User: Which surface of the target does this nanobody cover? The target is a bacterial BP74 N-terminal domain-containing protein.

Target sequence: MHRPNAPAFFAMTDTDGQPRFIIRIDRVETIEHARNILAGTEKQRIHVRGTIVKRPADYNPGWRYHLHPDSIEFFELSMEVCDAAIQYVEDHLEEVGGSTLPGCYWCPWSSRLVAEVTDEIET

Starting nanobody: EVQLVESGGGLVQAGGSLRLSCAASGRTFDIFGMGWFRQAPGKERTFVARISLIIGKTYYADSVKGRFTISRDNAKNTVYLQMNSLKPEDTAIYYCAARTGTVGPGEFDYWGQGTQVTVSS

Here is the predicted structure of the unmutated complex.
């Protein structure tokens, strides 16, 4: 089985509550970092951040938004002004980019990757 | 842990139809794909069909394309295998399988006990 270097798709969650939110990563270096997180060799910069796009993506069913693939980074510590739960963003999506999450910048502190799902989205 | 329970197997005449079901229970949130495999007497287990539980995309072995359809229940982690135009060579034990993100490409880490399908000529 031959897995392409890019793009890759990962499932993330943000609490014990277990929402399943799918992100696409196009940059090879960022994909490698994500795989190191899942392998347990990267333990510090494990939280997901990026810019919200306020429209659904085919690979992220059930949500009215997604993260811009080119904006995705991993972090250890960030400002709390960008912290919000996946469900909270969904429930307040109209306000994202204004009073909520200025600039559409999102840094959910509880976020973590749980799986690579590339094979479930691409053949 | 995940448990898979197959049902719907049985004896059917060539040209007939059967519908297999596979219900997943336990920690089903972690399941991202499900599929069916089969094992004929004296042969190795072979791939039949699989479905992505994320986007719903389906994949089939060439030997069953056009005759078998894998589908899912939108409300549950249950998948079905509708088998039409059955042939004696479809006789096998059919196994349900599930995959999580912890296995490699094409691999499945949870398996059911199987259900017998016998197609008489």

Expert: It covers the loop around target Arg20, a hydrophobic patch including Ala11, Ile22, Ala115 and Val117, and a short helix carrying Asp119, Glu120 and Ile121. All structures and binding effects here are computed, not measured. Numbering is sequential along each chain, without an antibody scheme.

User: Does Phe29Tyr+Ile55Asn weaken the interaction? Binder Phe29 in CDR1 rests on target Gln18 and Arg20, and Ile55 in CDR2 on target Ile121.

Expert: Yes, it is predicted to weaken it, so the start remains the working design. No reliable pose emerges. Asparagine may suit a hydrophobic neighbour poorly, but either swap could be responsible.

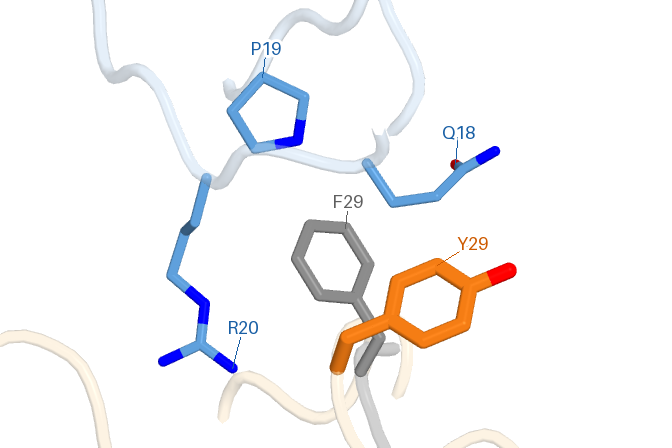
Phe29Tyr near target Gln18, Pro19 and Arg20, with the old side chain gray, the new one orange and the target's residues blue. Only one of the repeated predictions is pictured each time, with dashes for its possible hydrogen bonds; the text goes by what most predictions agree on, which may be fewer bonds.

User: Would Asp30Phe+Tyr59Trp be a stronger or weaker candidate? Binder Asp30 has no steady partner, and Tyr59 in CDR2 touches target Thr123.

Expert: Far stronger, by prediction, and both swaps carry forward. Phe30 reaches target Val114, while Trp59 keeps the Thr123 contact, though binder Phe32 loses target Glu120. Extra buried nonpolar surface probably helps, but neither swap can take sole credit.

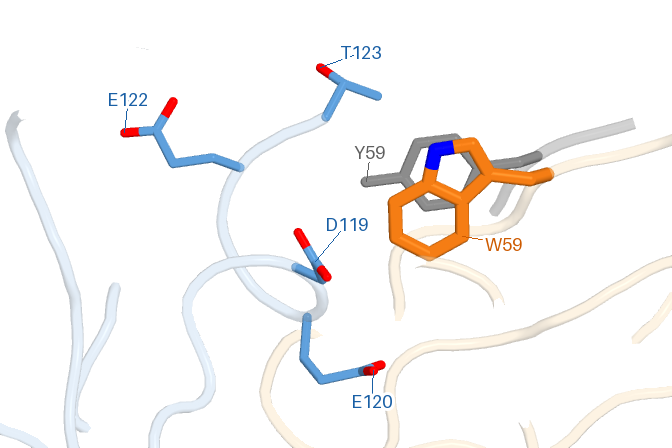
Tyr59Trp near target Asp119, Glu120, Glu122 and Thr123.

User: Would ordering Arg99Asn+Pro105Tyr give me a better binder? In CDR3, Arg99 forms salt bridges with target Asp119 and Glu120, and Pro105 lies against target Arg3 and Asp119.

Expert: No, a far worse one is predicted, with no dependable pose. Neutral asparagine cannot keep those salt bridges, and tyrosine may reshape the loop.

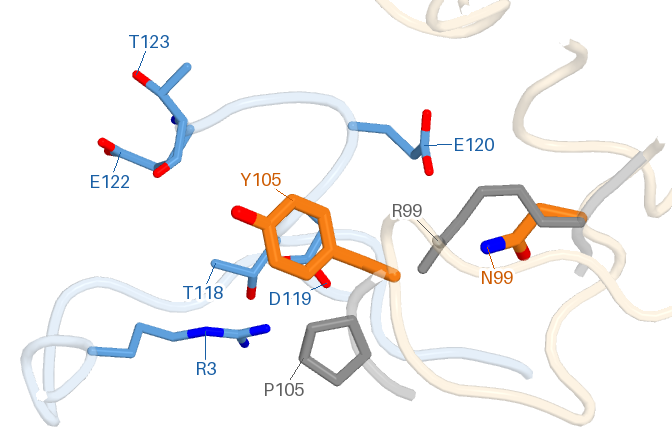
Arg99Asn+Pro105Tyr overlaid on the earlier pose, near target Arg3, Asp119 and Glu120.

User: Tell me whether Phe29His+Gly33Glu raises, lowers or preserves binding. Phe29 now meets target Thr13, Gly17 and Arg20, and Gly33 grazes target Glu120.

Expert: It lowers predicted binding sharply and leaves the placement uncertain. A glutamate beside target Glu120 could bring both crowding and charge repulsion, although histidine may contribute.

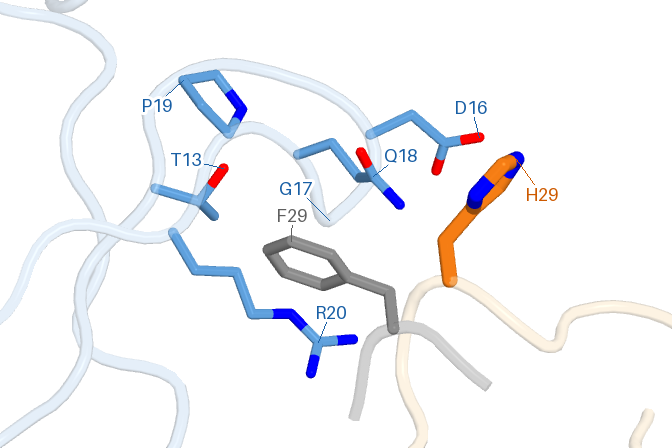
Phe29His near target Thr13, Gly17 and Arg20.

User: Does Phe29Asp+Phe32Leu do anything to binding at all? Phe29 lies along that same target loop, and Phe32 sits among target Ala11, Arg20, Ala115 and Val117.

Expert: Yes, it greatly weakens modelled binding, and no trustworthy pose results. Leucine may underfill the hydrophobic patch, while aspartate is costly to shield from water.

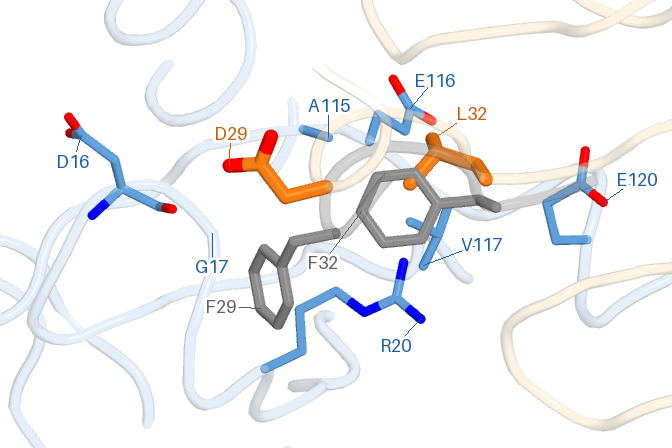
Phe29Asp+Phe32Leu near target Gly17, Arg20, Ala115 and Val117.

User: Is Gly104Thr predicted to bind more strongly? This CDR3 glycine only brushes target Asp119.

Expert: Yes, it is predicted to, and it joins the working design. Thr104 merely skims target Arg3, but binder Trp59 gains packing against target Glu120, and binder Arg99 against target Asp119. The benefit may be indirect, with threonine restricting a flexible loop.

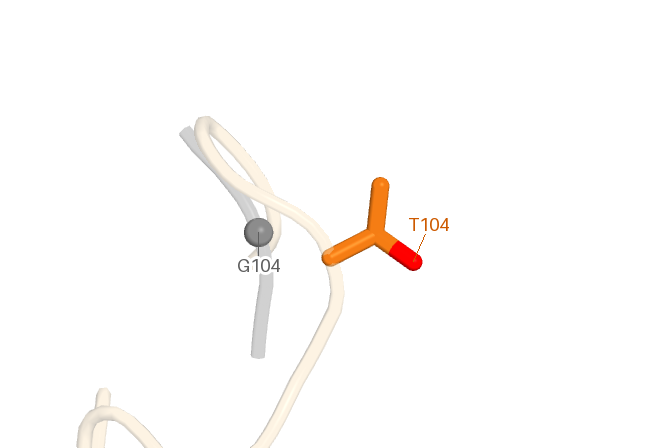
Gly104Thr, with no target residue close enough to draw.

User: Does Gly33Asn+Gly101Ala+Gly106Leu weaken the interaction? Gly33 lightly touches target Glu120, while the backbones of Gly101 and Gly106 hydrogen-bond to target Glu116 and Asp119, respectively.

Expert: Yes, the predicted interaction is much weaker, without a clear pose. These glycines may allow close approaches or backbone turns that larger residues hinder, though which one matters is unresolved.

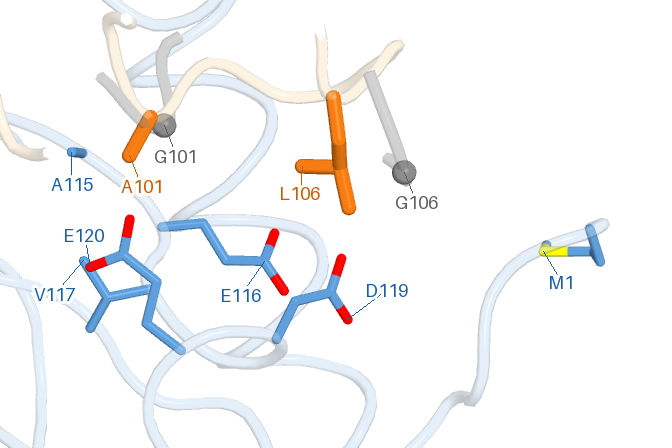
Gly101Ala+Gly106Leu near target Glu116, Asp119 and Glu120.

User: Would Arg99Tyr alone be a stronger or weaker candidate? The arginine presses against target Asp119 and pairs with its charge and that of Glu120.

Expert: Far weaker, the prediction suggests, with no settled pose. With CDR3 as it stands, the binder seems to depend on this positive charge facing the acidic helix.

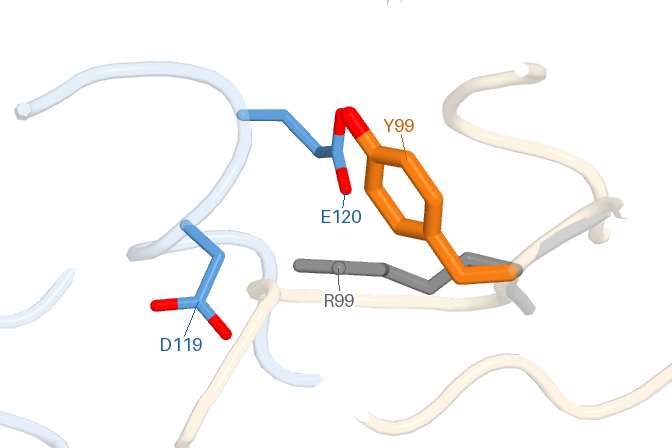
Arg99Tyr overlaid on the earlier pose, near target Asp119 and Glu120.

User: Would ordering Arg99Tyr+Pro105Arg give me a better binder? Arg99 holds those salt bridges, and Pro105 leans on target Arg3.

Expert: No, a much worse binder is expected, and it cannot be placed reliably. In this background, arginine at 105 apparently does not make up for the swap at 99.

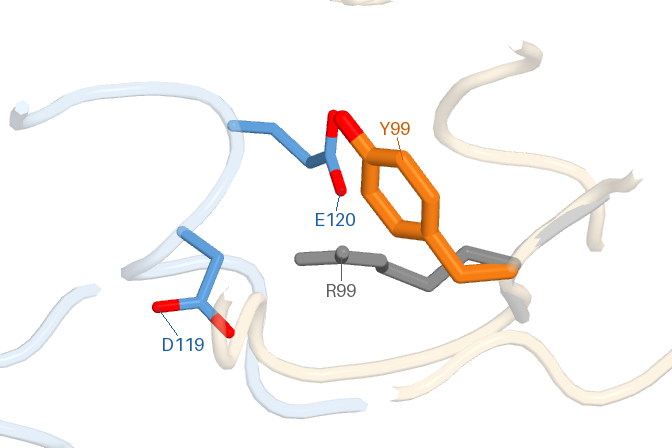
Arg99Tyr from this pair, overlaid on the earlier pose near target Asp119 and Glu120.

User: Does Phe29Gly+Ile55Phe raise, lower or preserve binding? Phe29 currently contacts target Gly17, Gln18 and Arg20, and Ile55 contacts target Ile121.

Expert: It lowers computed binding greatly, leaving no convincing pose. Glycine removes side-chain packing and may loosen CDR1, while phenylalanine may be too bulky beside target Ile121.

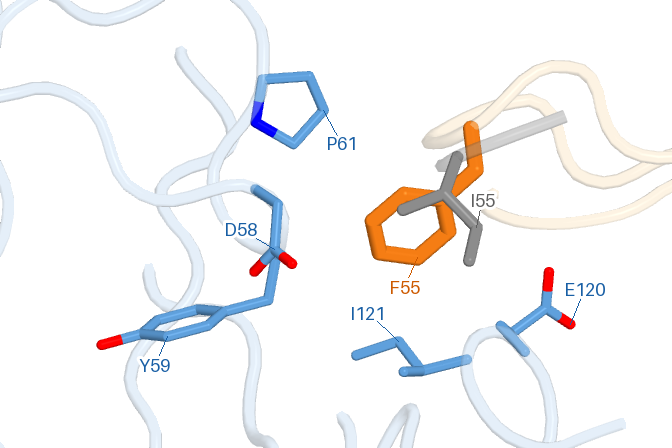
Ile55Phe near target Asp58, Tyr59, Pro61 and Ile121.

User: Does Gly33Phe+Ile54Leu+Pro105Ile do anything to binding? Gly33 borders target Glu120, Ile54 nestles among target Ile22, Pro61, Val117 and Glu120, and Pro105 touches target Arg3.

Expert: Yes, predicted binding falls steeply, and the pose is uncertain. Every replacement of Gly33 so far accompanies a large loss, suggesting little room there, but each comes with other swaps.

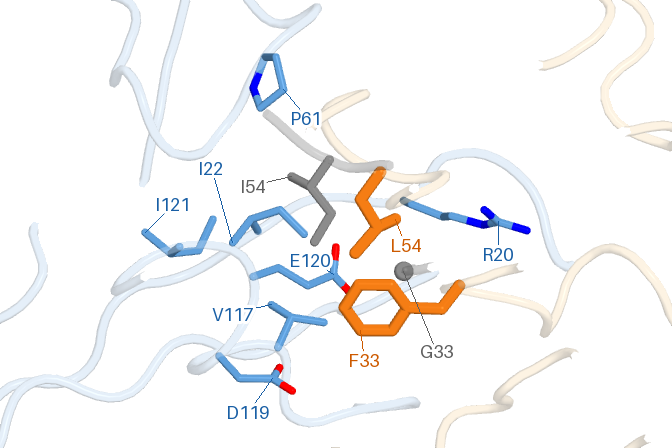
Gly33Phe+Ile54Leu near target Ile22, Pro61, Val117 and Glu120.

User: Is Phe29Met+Trp59Ile+Pro105Gly predicted to bind more strongly? Phe29 covers the target's Arg20 loop, Trp59 covers target Glu120 and Thr123, and Pro105 meets target Arg3.

Expert: No, it is predicted to bind more weakly. Met29 only grazes the loop, Ile59 keeps just Thr123, and Gly105 scarcely reaches target Asp119. Binder Arg99 gains a hydrogen bond to the backbone of target Glu116, but it and binder Arg50 lose their links to Asp119. Smaller side chains probably loosen the fit.

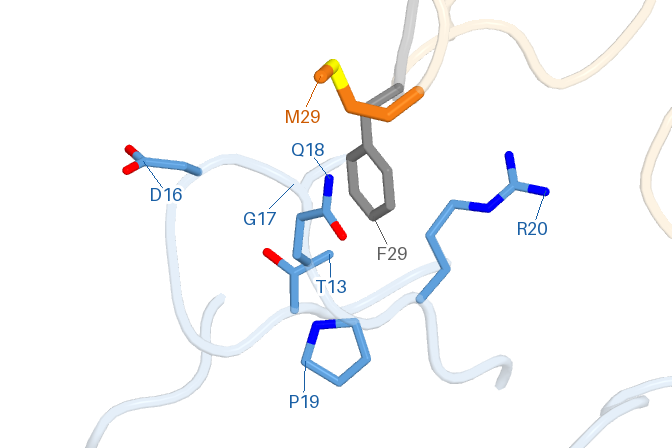
Phe29Met near target Gly17, Gln18 and Arg20.

User: Does Phe32Tyr+Pro105Arg weaken the interaction? Phe32 occupies the patch at target Ala11, Arg20, Ala115 and Val117, and Pro105 still rests on target Arg3.

Expert: No, the modelled interaction tightens, and both swaps are kept. Tyr32 preserves the ring's contacts. Arg105 forms salt bridges with target Glu116 and Asp119 and touches Thr118, plausibly outweighing its closeness to the like charges of target Arg3 and Arg35. Binder Leu53 gains a backbone hydrogen bond to target Arg20, while binder Val103 loses one to target Arg3. Neither swap is tested alone.

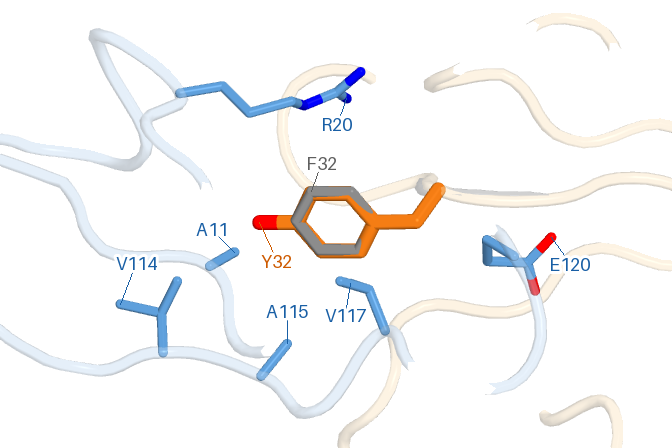
Phe32Tyr near target Ala11, Arg20, Ala115 and Val117.

User: Would Phe29Lys+Arg99Tyr+Val103Thr be a stronger or weaker candidate? Phe29 touches target Gly17 and Gln18, with a backbone hydrogen bond to Arg20. Arg99 bridges to target Asp119 and Glu120, and Val103 has no steady contact.

Expert: Stronger, by prediction, so this becomes the working design. Lys29 lies against target Pro19, and Thr103 brushes target Arg3. Tyr99 rests on target Glu120 and hydrogen-bonds to Arg3 and the Glu116 backbone. Binder Phe30 shifts from target Gly17 to Pro19 and Val114, and binder Tyr32 bonds to the Pro19 backbone, though binder Gly101 loses its bond to Glu116.

Arg105 may now supply the needed charge, but that cannot be the whole explanation, since Arg99Tyr+Pro105Arg fares badly in an earlier step. The swaps at 29, 32 or 103 presumably matter too.

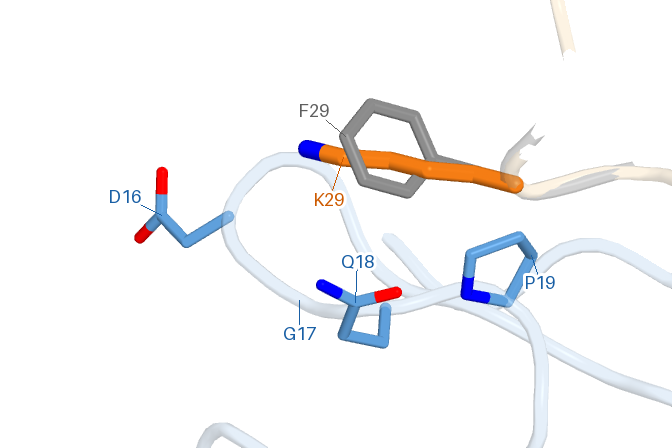
Phe29Lys near target Asp16, Gly17, Gln18 and Pro19.

User: Would ordering Lys29Asp+Leu53Arg+Tyr99Arg give me a better binder? Lys29 touches target Pro19, the Leu53 backbone bonds to target Arg20, and Tyr99 engages target Arg3, Glu116 and Glu120.

Expert: No, a far worse one is predicted, so the working design stands. Arg99 regains its salt bridges and the Asp29 backbone bonds to target Arg20, but Arg53 puts a positive charge beside that same arginine, and binder Tyr32 loses target Val114. Repulsion is a plausible cause, though this step does not isolate it.

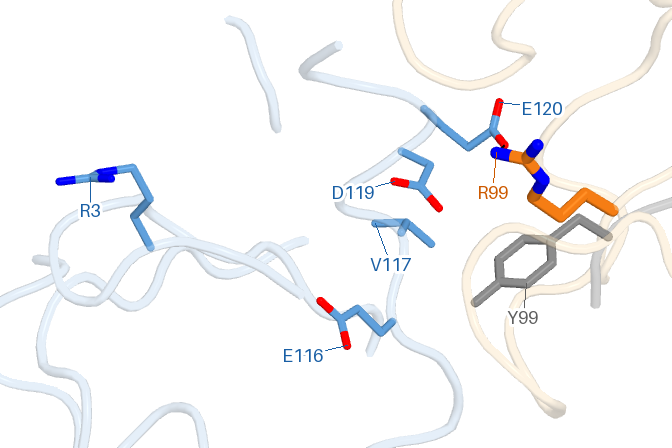
Tyr99Arg near target Arg3, Glu116, Asp119 and Glu120.

User: Which design is best overall?

Expert: The one carrying Phe29Lys+Asp30Phe+Phe32Tyr+Tyr59Trp+Arg99Tyr+Val103Thr+Gly104Thr+Pro105Arg. It is predicted to bind far better than the start, with a confidently modelled interface.

Final sequence: EVQLVESGGGLVQAGGSLRLSCAASGRTKFIYGMGWFRQAPGKERTFVARISLIIGKTWYADSVKGRFTISRDNAKNTVYLQMNSLKPEDTAIYYCAAYTGTTTRGEFDYWGQGTQVTVSS

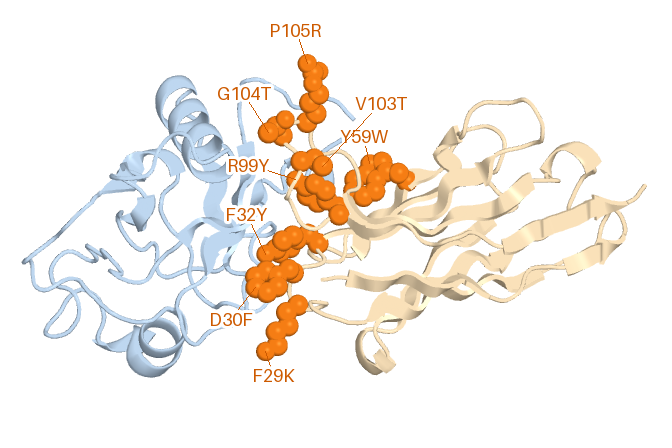
The whole final complex, with the target pale blue, the binder pale orange and side chains that differ from the start as orange spheres.

User: What does this target want from a binder?

Expert: The predictions favor aromatic rings at binder positions 30 and 32, covering target Pro19 and the patch around Val114 and Val117. They favor keeping isoleucines at 54 and 55 against target Ile121, with tryptophan at 59 over target Glu120 and Thr123. Binder Arg50 and Ser52 provide polar bonds to the acidic helix, while the backbones at 31 and 53 hold target Arg20.

Every working design has a CDR3 arginine at 99 or 105, and threonine is favored over glycine at 104. Tyrosine at 99 and lysine at 29 are supported only in the final combination.

Mostly on evidence from combined swaps, the predictions argue against replacing binder glycines 33, 101 and 106, shrinking the rings at 32 and 59, or placing a positive charge beside target Arg20.